The target was a DUF6980 domain-containing protein from Eubacteriales, possibly a single domain of it: MMTFCCEDMKNNINTNCCEHNEKFQCSDSLIYYDLIFDEYGLIVHDGGNSYILIKFCPWCGAELPESKRDKWFEELEQLGYDSPYDKEIPQKYKSDKWYR

The starting nanobody, numbered sequentially like the target, was: DVQLVESGGGLVQPGGSLRLSCAYSGSIRYIRPMDWYRQAPGKERELVAGIGYNIAKDADSTNYADSVKGRFTISRDSAKNTVYLQMNSLKPEDTAVYYCNAAVYRRGSVKNYWGQGTQVTVSS

Folding the sequences together gives this model.
Amino acid sequence: MMTFCCEDMKNNINTNCCEHNEKFQCSDSLIYYDLIFDEYGLIVHDGGNSYILIKFCPWCGAELPESKRDKWFEELEQLGYDSPYDKEIPQKYKSDKWYR
Amino acid sequence: DVQLVESGGGLVQPGGSLRLSCAYSGSIRYIRPMDWYRQAPGKERELVAGIGYNIAKDADSTNYADSVKGRFTISRDSAKNTVYLQMNSLKPEDTAVYYCNAAVYRRGSVKNYWGQGTQVTVSS
Repeated sequence: MMTFCCEDMKNNINTNCCEHNEKFQCSDSLIYYDLIFDEYGLIVHDGGNSYILIKFCPWCGAELPESKRDKWFEELEQLGYDSPYDKEIPQKYKSDKWYR
Repeated sequence: DVQLVESGGGLVQPGGSLRLSCAYSGSIRYIRPMDWYRQAPGKERELVAGIGYNIAKDADSTNYADSVKGRFTISRDSAKNTVYLQMNSLKPEDTAVYYCNAAVYRRGSVKNYWGQGTQVTVSS
């Protein structure tokens, strides 16, 4: 079960605003969360998929974790996965298990 | 920096096929899909198809606008740094400039990069 810092954060991340298949096309979606990288982004609704990483929850002020994206790539590179999107990687890196 | 170059556009009769290519350069550490967009004269740019990698499922994930489902297929060849859009059963309504887009992680953000576009014209 995914636990968020507050109910407002949880509700926005879980927003499903009607018939859109893509969260970035949903105008009510403000926060993007990526479980594998443990990163929170403020969605820039610019017609594409832009977002800016945030350090604090805009509702409750709790400090959010730093993105683990660079570390994810670094660990896999050290294990011999120069192109982790093109090779079978260890199972733990396909979820939050690699850092929890 | 990231550069995207589209190719494969042209003039084709209704019912015909074209394959668009988007060659990209640069080191890309991102999860967001590479997308094809199109813009017809006098219309807003619209998403056509996207392809990304679903890390949890270890598989490509694809999505399509309703207007192209069943006719267009997006794919990628990572060895060639290229994303393709196979367009079958083309209609005059598909006439547009087609743009390739990538969302790239850079210093605390994910930002869009766009190609120059390639013209597709479907006319009898």

All structures and effects on binding were inferred from computed predictions, and nothing was measured.

Round 1 tried p.Tyr30Leu in CDR1, where the tyrosine had no steady contact with the target. Predicted affinity after the change was reduced. The variant could not be placed reliably, and no lost contact explained why.

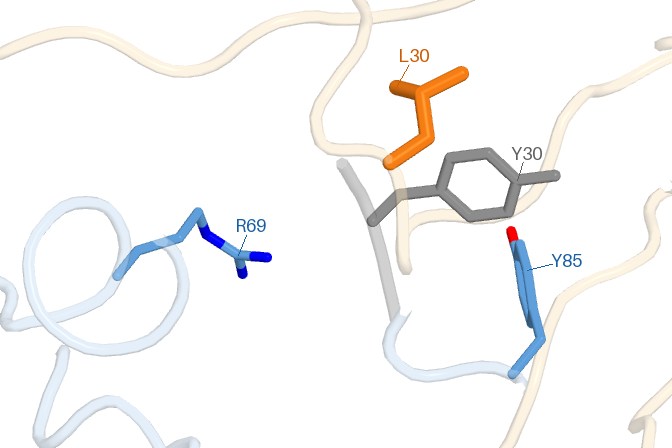
The p.Tyr30Leu site with target Arg69 and Tyr85, showing the old side chain in gray, the new one in orange and target residues in blue. These views use one predicted model apiece and draw its polar contacts as dashes; the text counts only contacts that most of the models share.

Round 2 made p.Ile31His, at a CDR1 residue that only grazed target Tyr85. This was predicted to weaken affinity greatly. No dependable pose emerged; perhaps a polar ring suited the spot less than a branched hydrocarbon.

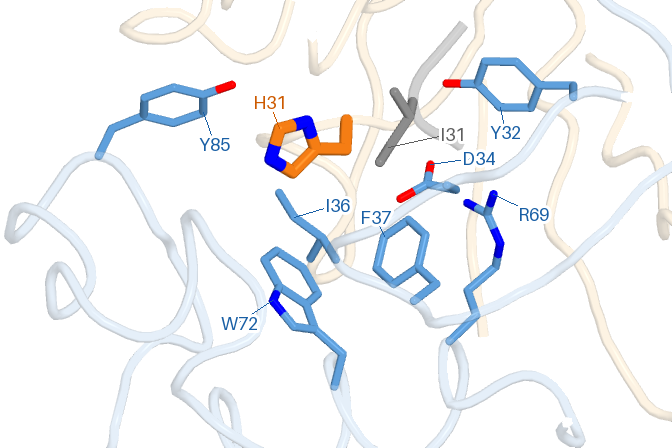
A close-up of p.Ile31His with target residues including Phe37, Trp72 and Tyr85.

Round 3 combined p.Arg29Ser/p.Tyr53Phe. Arg29 in CDR1 had rested against target Phe73, and Tyr53 in CDR2 against target Tyr85. In this binder, the pair sharply reduced modelled binding. The pose was uncertain, and either the missing long side chain or the missing hydroxyl could have mattered.

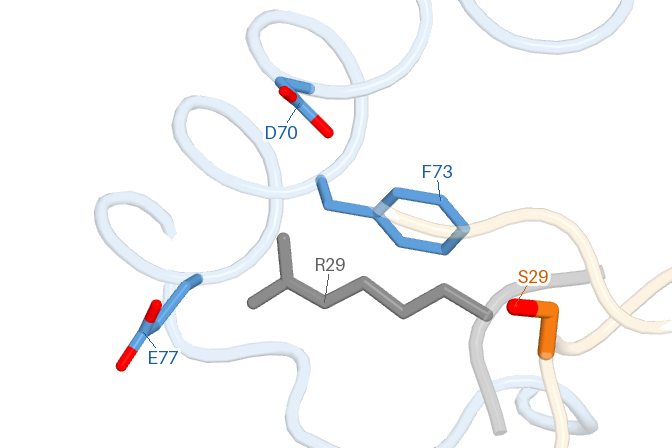
The p.Arg29Ser site with target Asp70, Phe73 and Glu77.

Round 4 moved to CDR3 with p.Ser109Lys/p.Asn112Gly. Ser109 had leaned on target Ile52, while Asn112 lay against target Gly48 and hydrogen-bonded to Asp46, Asn49 and Ser50. Predicted binding deteriorated versus the current lead, still the starting design. No trustworthy pose was found. Glycine could not supply those side-chain bonds, though the long lysine may also have interfered.

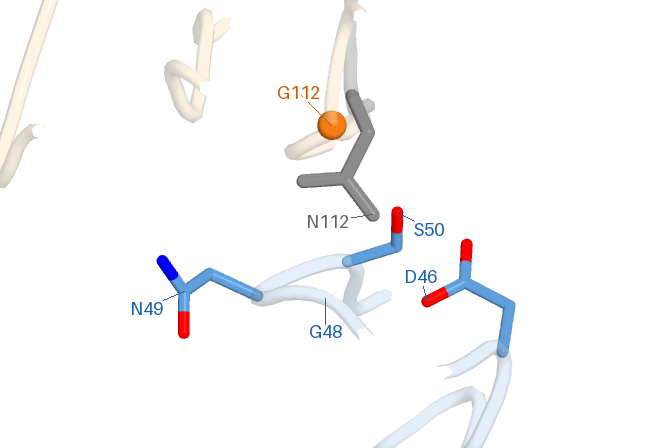
The p.Asn112Gly site with target Asp46, Gly48, Asn49 and Ser50.

Round 5 tested p.Ile55Thr/p.Ala56Lys in CDR2. Ile55 had nestled among target Ile36, Phe37, Trp72, Tyr85 and Lys94, and Ala56 brushed Ile36 and Lys94. The computed result for binding was a large loss relative to the current lead. The complex was unresolved. Threonine offered less surface to this mostly hydrophobic patch, and the new lysine may have repelled target Lys94.

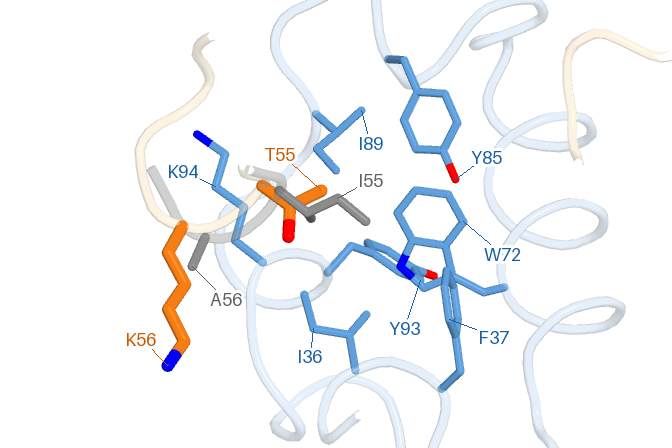
The p.Ile55Thr/p.Ala56Lys variant laid onto the earlier pose, with target residues including Ile36, Trp72 and Lys94.

Round 6 paired p.Ile31Tyr/p.Ile55Glu, replacing both the isoleucine that skimmed target Tyr85 and the one in that hydrophobic patch. The variant was predicted to be strongly affinity-lowering. It had no reliable pose. Burying a carboxylate is usually costly, but the tyrosine could have contributed too.

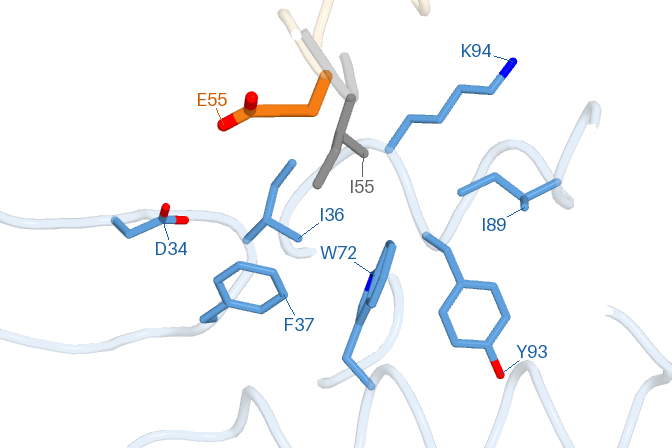
The p.Ile55Glu site laid onto the earlier pose, with target residues including Ile36, Phe37 and Trp72.

Round 7 introduced p.Arg29Pro/p.Val110Ile. Arg29 had contacted target Phe73, and Val110 in CDR3 both packed against target Tyr51 and paired with its backbone. Expected affinity fell steeply. The placement was again doubtful; proline may have distorted CDR1, or isoleucine crowded the backbone pairing.

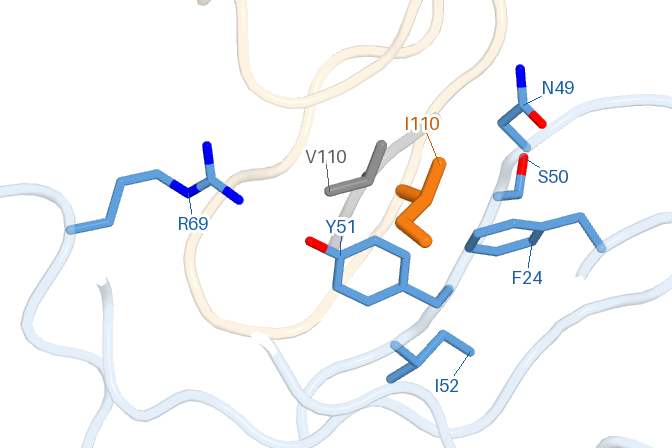
The p.Val110Ile site laid onto the earlier pose, with target residues including Ser50, Tyr51 and Ile52.

Round 8 made p.Ala103Gly, at a CDR3 residue in faint contact with target Asn49. The change weakened predicted affinity. Glycine made no steady contact, and its flexibility may have loosened the loop.

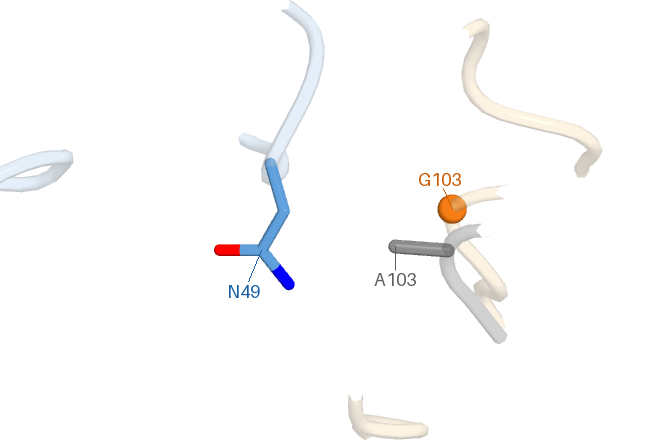
A close-up of p.Ala103Gly with target Asn49.

Round 9 tried p.Asp58Tyr in CDR2. The aspartate had formed a salt bridge with target Lys94 but sat near the like-charged Glu88. In this binder, the change reduced computed binding. Tyrosine lay against target Tyr85, Lys87 and Glu88 and hydrogen-bonded to the backbone from Asp86 to Glu88. Those additions apparently did not make up for losing Lys94.

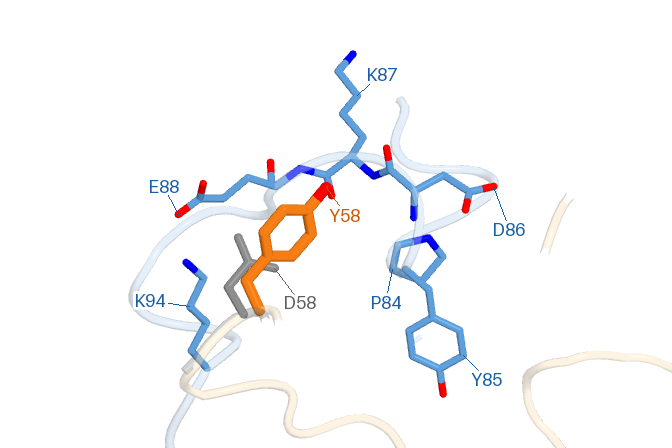
The p.Asp58Tyr site with target residues including Tyr85, Lys87, Glu88 and Lys94.

Round 10 tested p.Ser109Ala/p.Asn112Asp, replacing the serine against target Ile52 and the asparagine bonded to the target's Asp46–Ser50 loop. Predicted binding improved over the current lead, and this variant took its place. Ala109 only brushed target Tyr51 through Leu53. Asp112 lost the bond to target Asp46, now a nearby like charge, but bonded to the backbones of Asn49 and Ser50 and to the Ser50 side chain. Binder Pro33 also settled against Asn49. A carboxylate accepts backbone hydrogen bonds well, which may have helped, although neither change was tested alone.

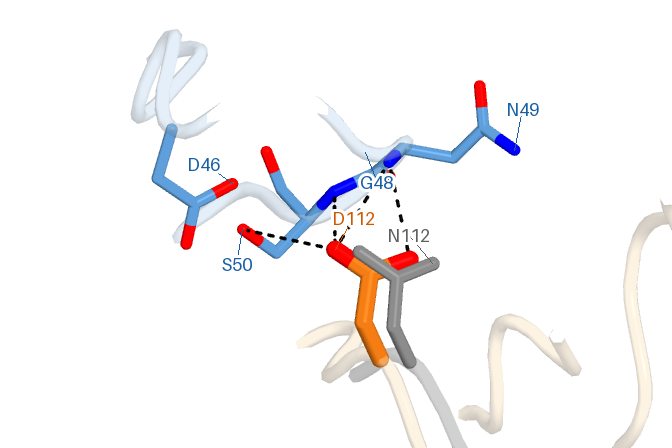
The p.Asn112Asp site with target Asp46, Gly48, Asn49 and Ser50.

Round 11 applied p.Arg32Asn/p.Asp112Tyr to the new lead. Arg32 in CDR1 had hydrogen-bonded to target Tyr32 and packed against it and Tyr51, close to the like-charged Arg69; Asp112 had gripped the target's Gly48–Ser50 stretch. The modelled result was a heavy loss of binding. Both replacements made only glancing contacts, and the pose shifted. Despite some new contacts, binder Asp35, Tyr37 and Gly108 lost their bonds to target Asn49, Gly47 and Leu53, suggesting that at least one replaced residue had kept the interface aligned.

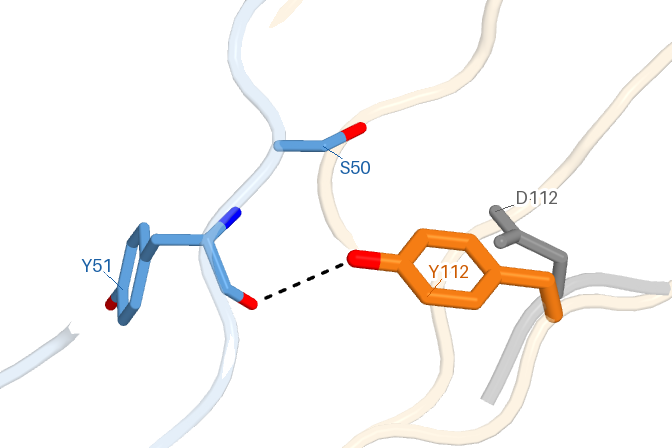
The p.Asp112Tyr site with target Ser50 and Tyr51, with the old binder laid onto the new pose.

Round 12 combined p.Tyr30Thr/p.Gly108Ile. In the current lead, Tyr30 hydrogen-bonded to target Asp70, and Gly108 in CDR3 paired with the backbone of target Leu53. The variant was predicted to be markedly affinity-lowering. No convincing pose was obtained. Threonine may have been too short, or isoleucine unable to adopt the glycine's backbone shape.

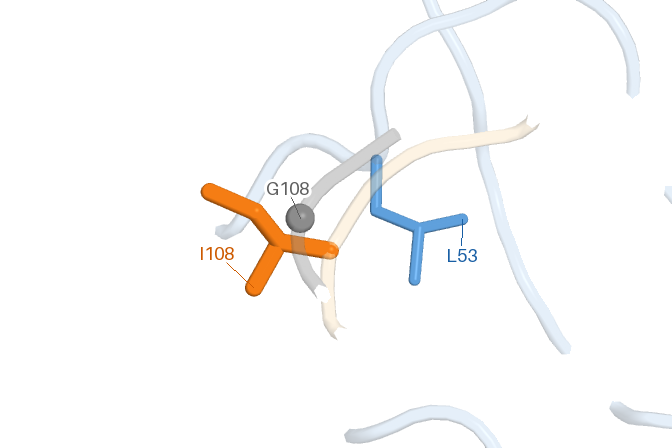
A close-up of p.Gly108Ile with target Leu53.

Round 13 made p.Ala56Phe, where alanine had lightly touched target Ile36 and Lys94. Predicted affinity was reduced. The ring reached target Ile36, Trp72 and Tyr85, but the pose moved: binder Ile55 lost Trp72, Asp58 lost its packing against Lys94, and Pro33 left Asn49. The added bulk seemingly displaced useful neighbors.

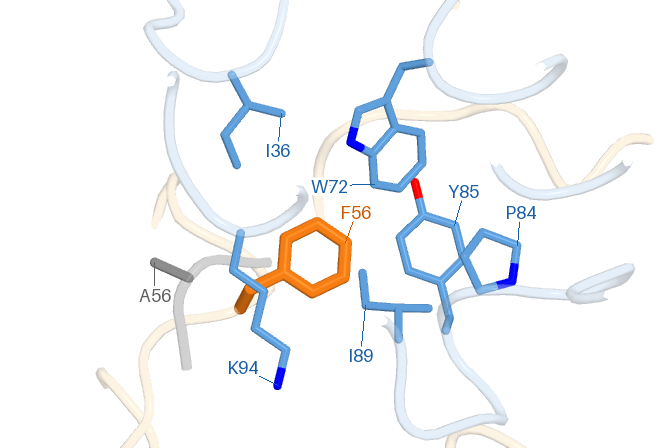
The p.Ala56Phe site with target residues including Ile36, Trp72 and Tyr85.

Round 14 tried p.Asn54Asp/p.Asp58Ser in CDR2. Asn54 had no steady target contact, while Asp58 lay against target Lys87 and formed the salt bridge with Lys94. The pair improved predicted affinity and became the current lead. Asp54 likewise stayed off the target, and Ser58 kept Lys87 and hydrogen-bonded to Lys94. Unlike the earlier tyrosine, serine preserved that link, perhaps at a lower desolvation cost than aspartate, though an indirect effect of Asp54 remained possible.

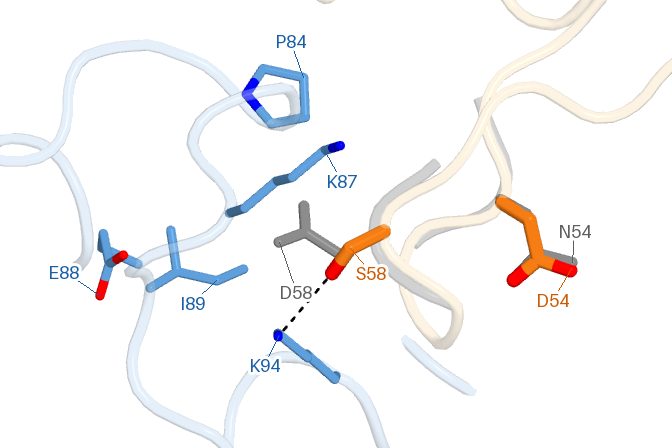
The p.Asn54Asp/p.Asp58Ser sites with target residues including Lys87, Glu88 and Lys94.

Round 15 tested p.Ala56Gly/p.Ala109Leu. The first alanine had grazed target Ile36 and Lys94, and the second target Tyr51 through Leu53. In this binder, the pair greatly reduced expected binding. Leu109 packed against target Ile52 and Gly56 just reached Lys94, but binder Ile55 lost Phe37 and Ser58 lost its Lys94 bond. Glycine may have slackened CDR2, or leucine nudged the whole binder.

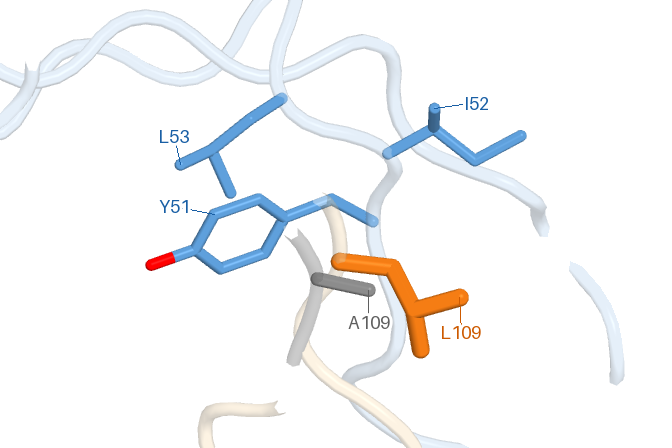
A close-up of p.Ala109Leu with target Tyr51, Ile52 and Leu53.

Round 16 made p.Pro33Ser in CDR1, where proline had rested on target Asn49. Predicted binding improved greatly, making this the current lead. Serine itself hardly touched Asn49, and binder Tyr105 lost target Leu53. However, binder Tyr30 gained target Phe73, the Ile31 backbone bonded to target Tyr85, and framework Leu47 met target Gln25. Removing proline's rigid ring probably let CDR1 settle into a better fit.

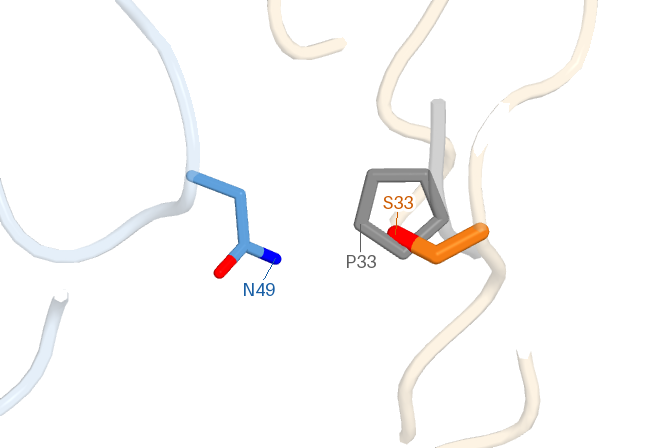
A close-up of p.Pro33Ser with target Asn49.

Round 17 introduced p.Arg29Trp/p.Val110His. By then Arg29 packed against target Phe73 and Pro84, formed a salt bridge with Glu77 and bonded to the Asp82 backbone, while Val110 still paired with target Tyr51. The computed result was a large loss of binding relative to the current lead. His110 kept that pairing and added bonds to target Glu39 and Tyr51, but Trp29 retained only Pro84. Binder Ile28 also lost its bond to target Tyr85, and Arg32 lost target Tyr32. The arginine's removal was the likelier cause, though it was not isolated.

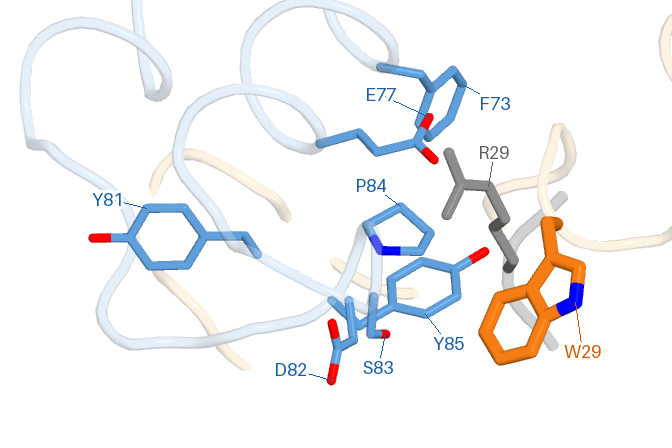
The p.Arg29Trp site with target residues including Phe73, Glu77, Asp82 and Pro84.

The best design overall came from round 16 and carried p.Pro33Ser/p.Asn54Asp/p.Asp58Ser/p.Ser109Ala/p.Asn112Asp. It had a confidently modelled interface and was predicted to bind far better than the start: DVQLVESGGGLVQPGGSLRLSCAYSGSIRYIRSMDWYRQAPGKERELVAGIGYDIAKSADSTNYADSVKGRFTISRDSAKNTVYLQMNSLKPEDTAVYYCNAAVYRRGAVKDYWGQGTQVTVSS

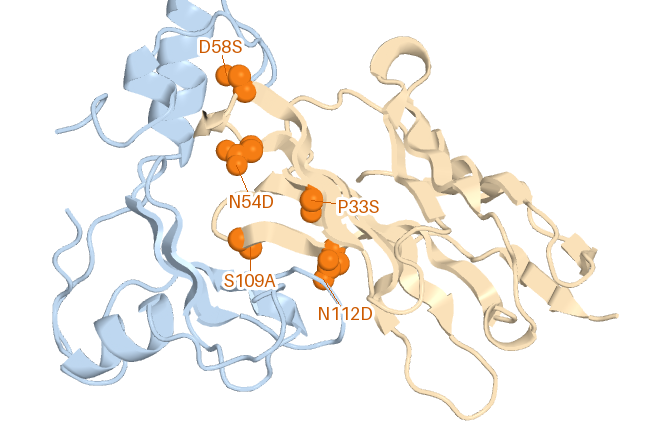
The whole final complex, with the target in pale blue, the binder in pale orange and the changed side chains as orange spheres.

For this target, the predictions favored a CDR3 that paired with the backbone of target Tyr51 and Leu53 through Val110 and Gly108, with a small residue at 109 and a compact hydrogen-bond acceptor at 112 facing target Asn49 and Ser50. Binder Asp35 and Tyr37 held the same target loop, and Tyr105 lay against target Phe37, Arg69 and Phe73. In CDR2, they favored hydrophobic Ile55 against target Ile36 and Trp72, alanine at 56, and a small polar residue at 58 bonding to target Lys94. In CDR1, they favored keeping the long, positive Arg29 by target Phe73 and Glu77, retaining Tyr30, Ile31 and Arg32, and, most clearly, serine over proline at 33.

The changes to avoid were aromatic bulk at binder positions 56 and 58 and glycine at 103. Polar residues at 55 and large ones at 109 or 112 also fared badly in the predictions, though only in combinations. Extra contacts at one position tended not to pay when they cost the binder contacts it already had.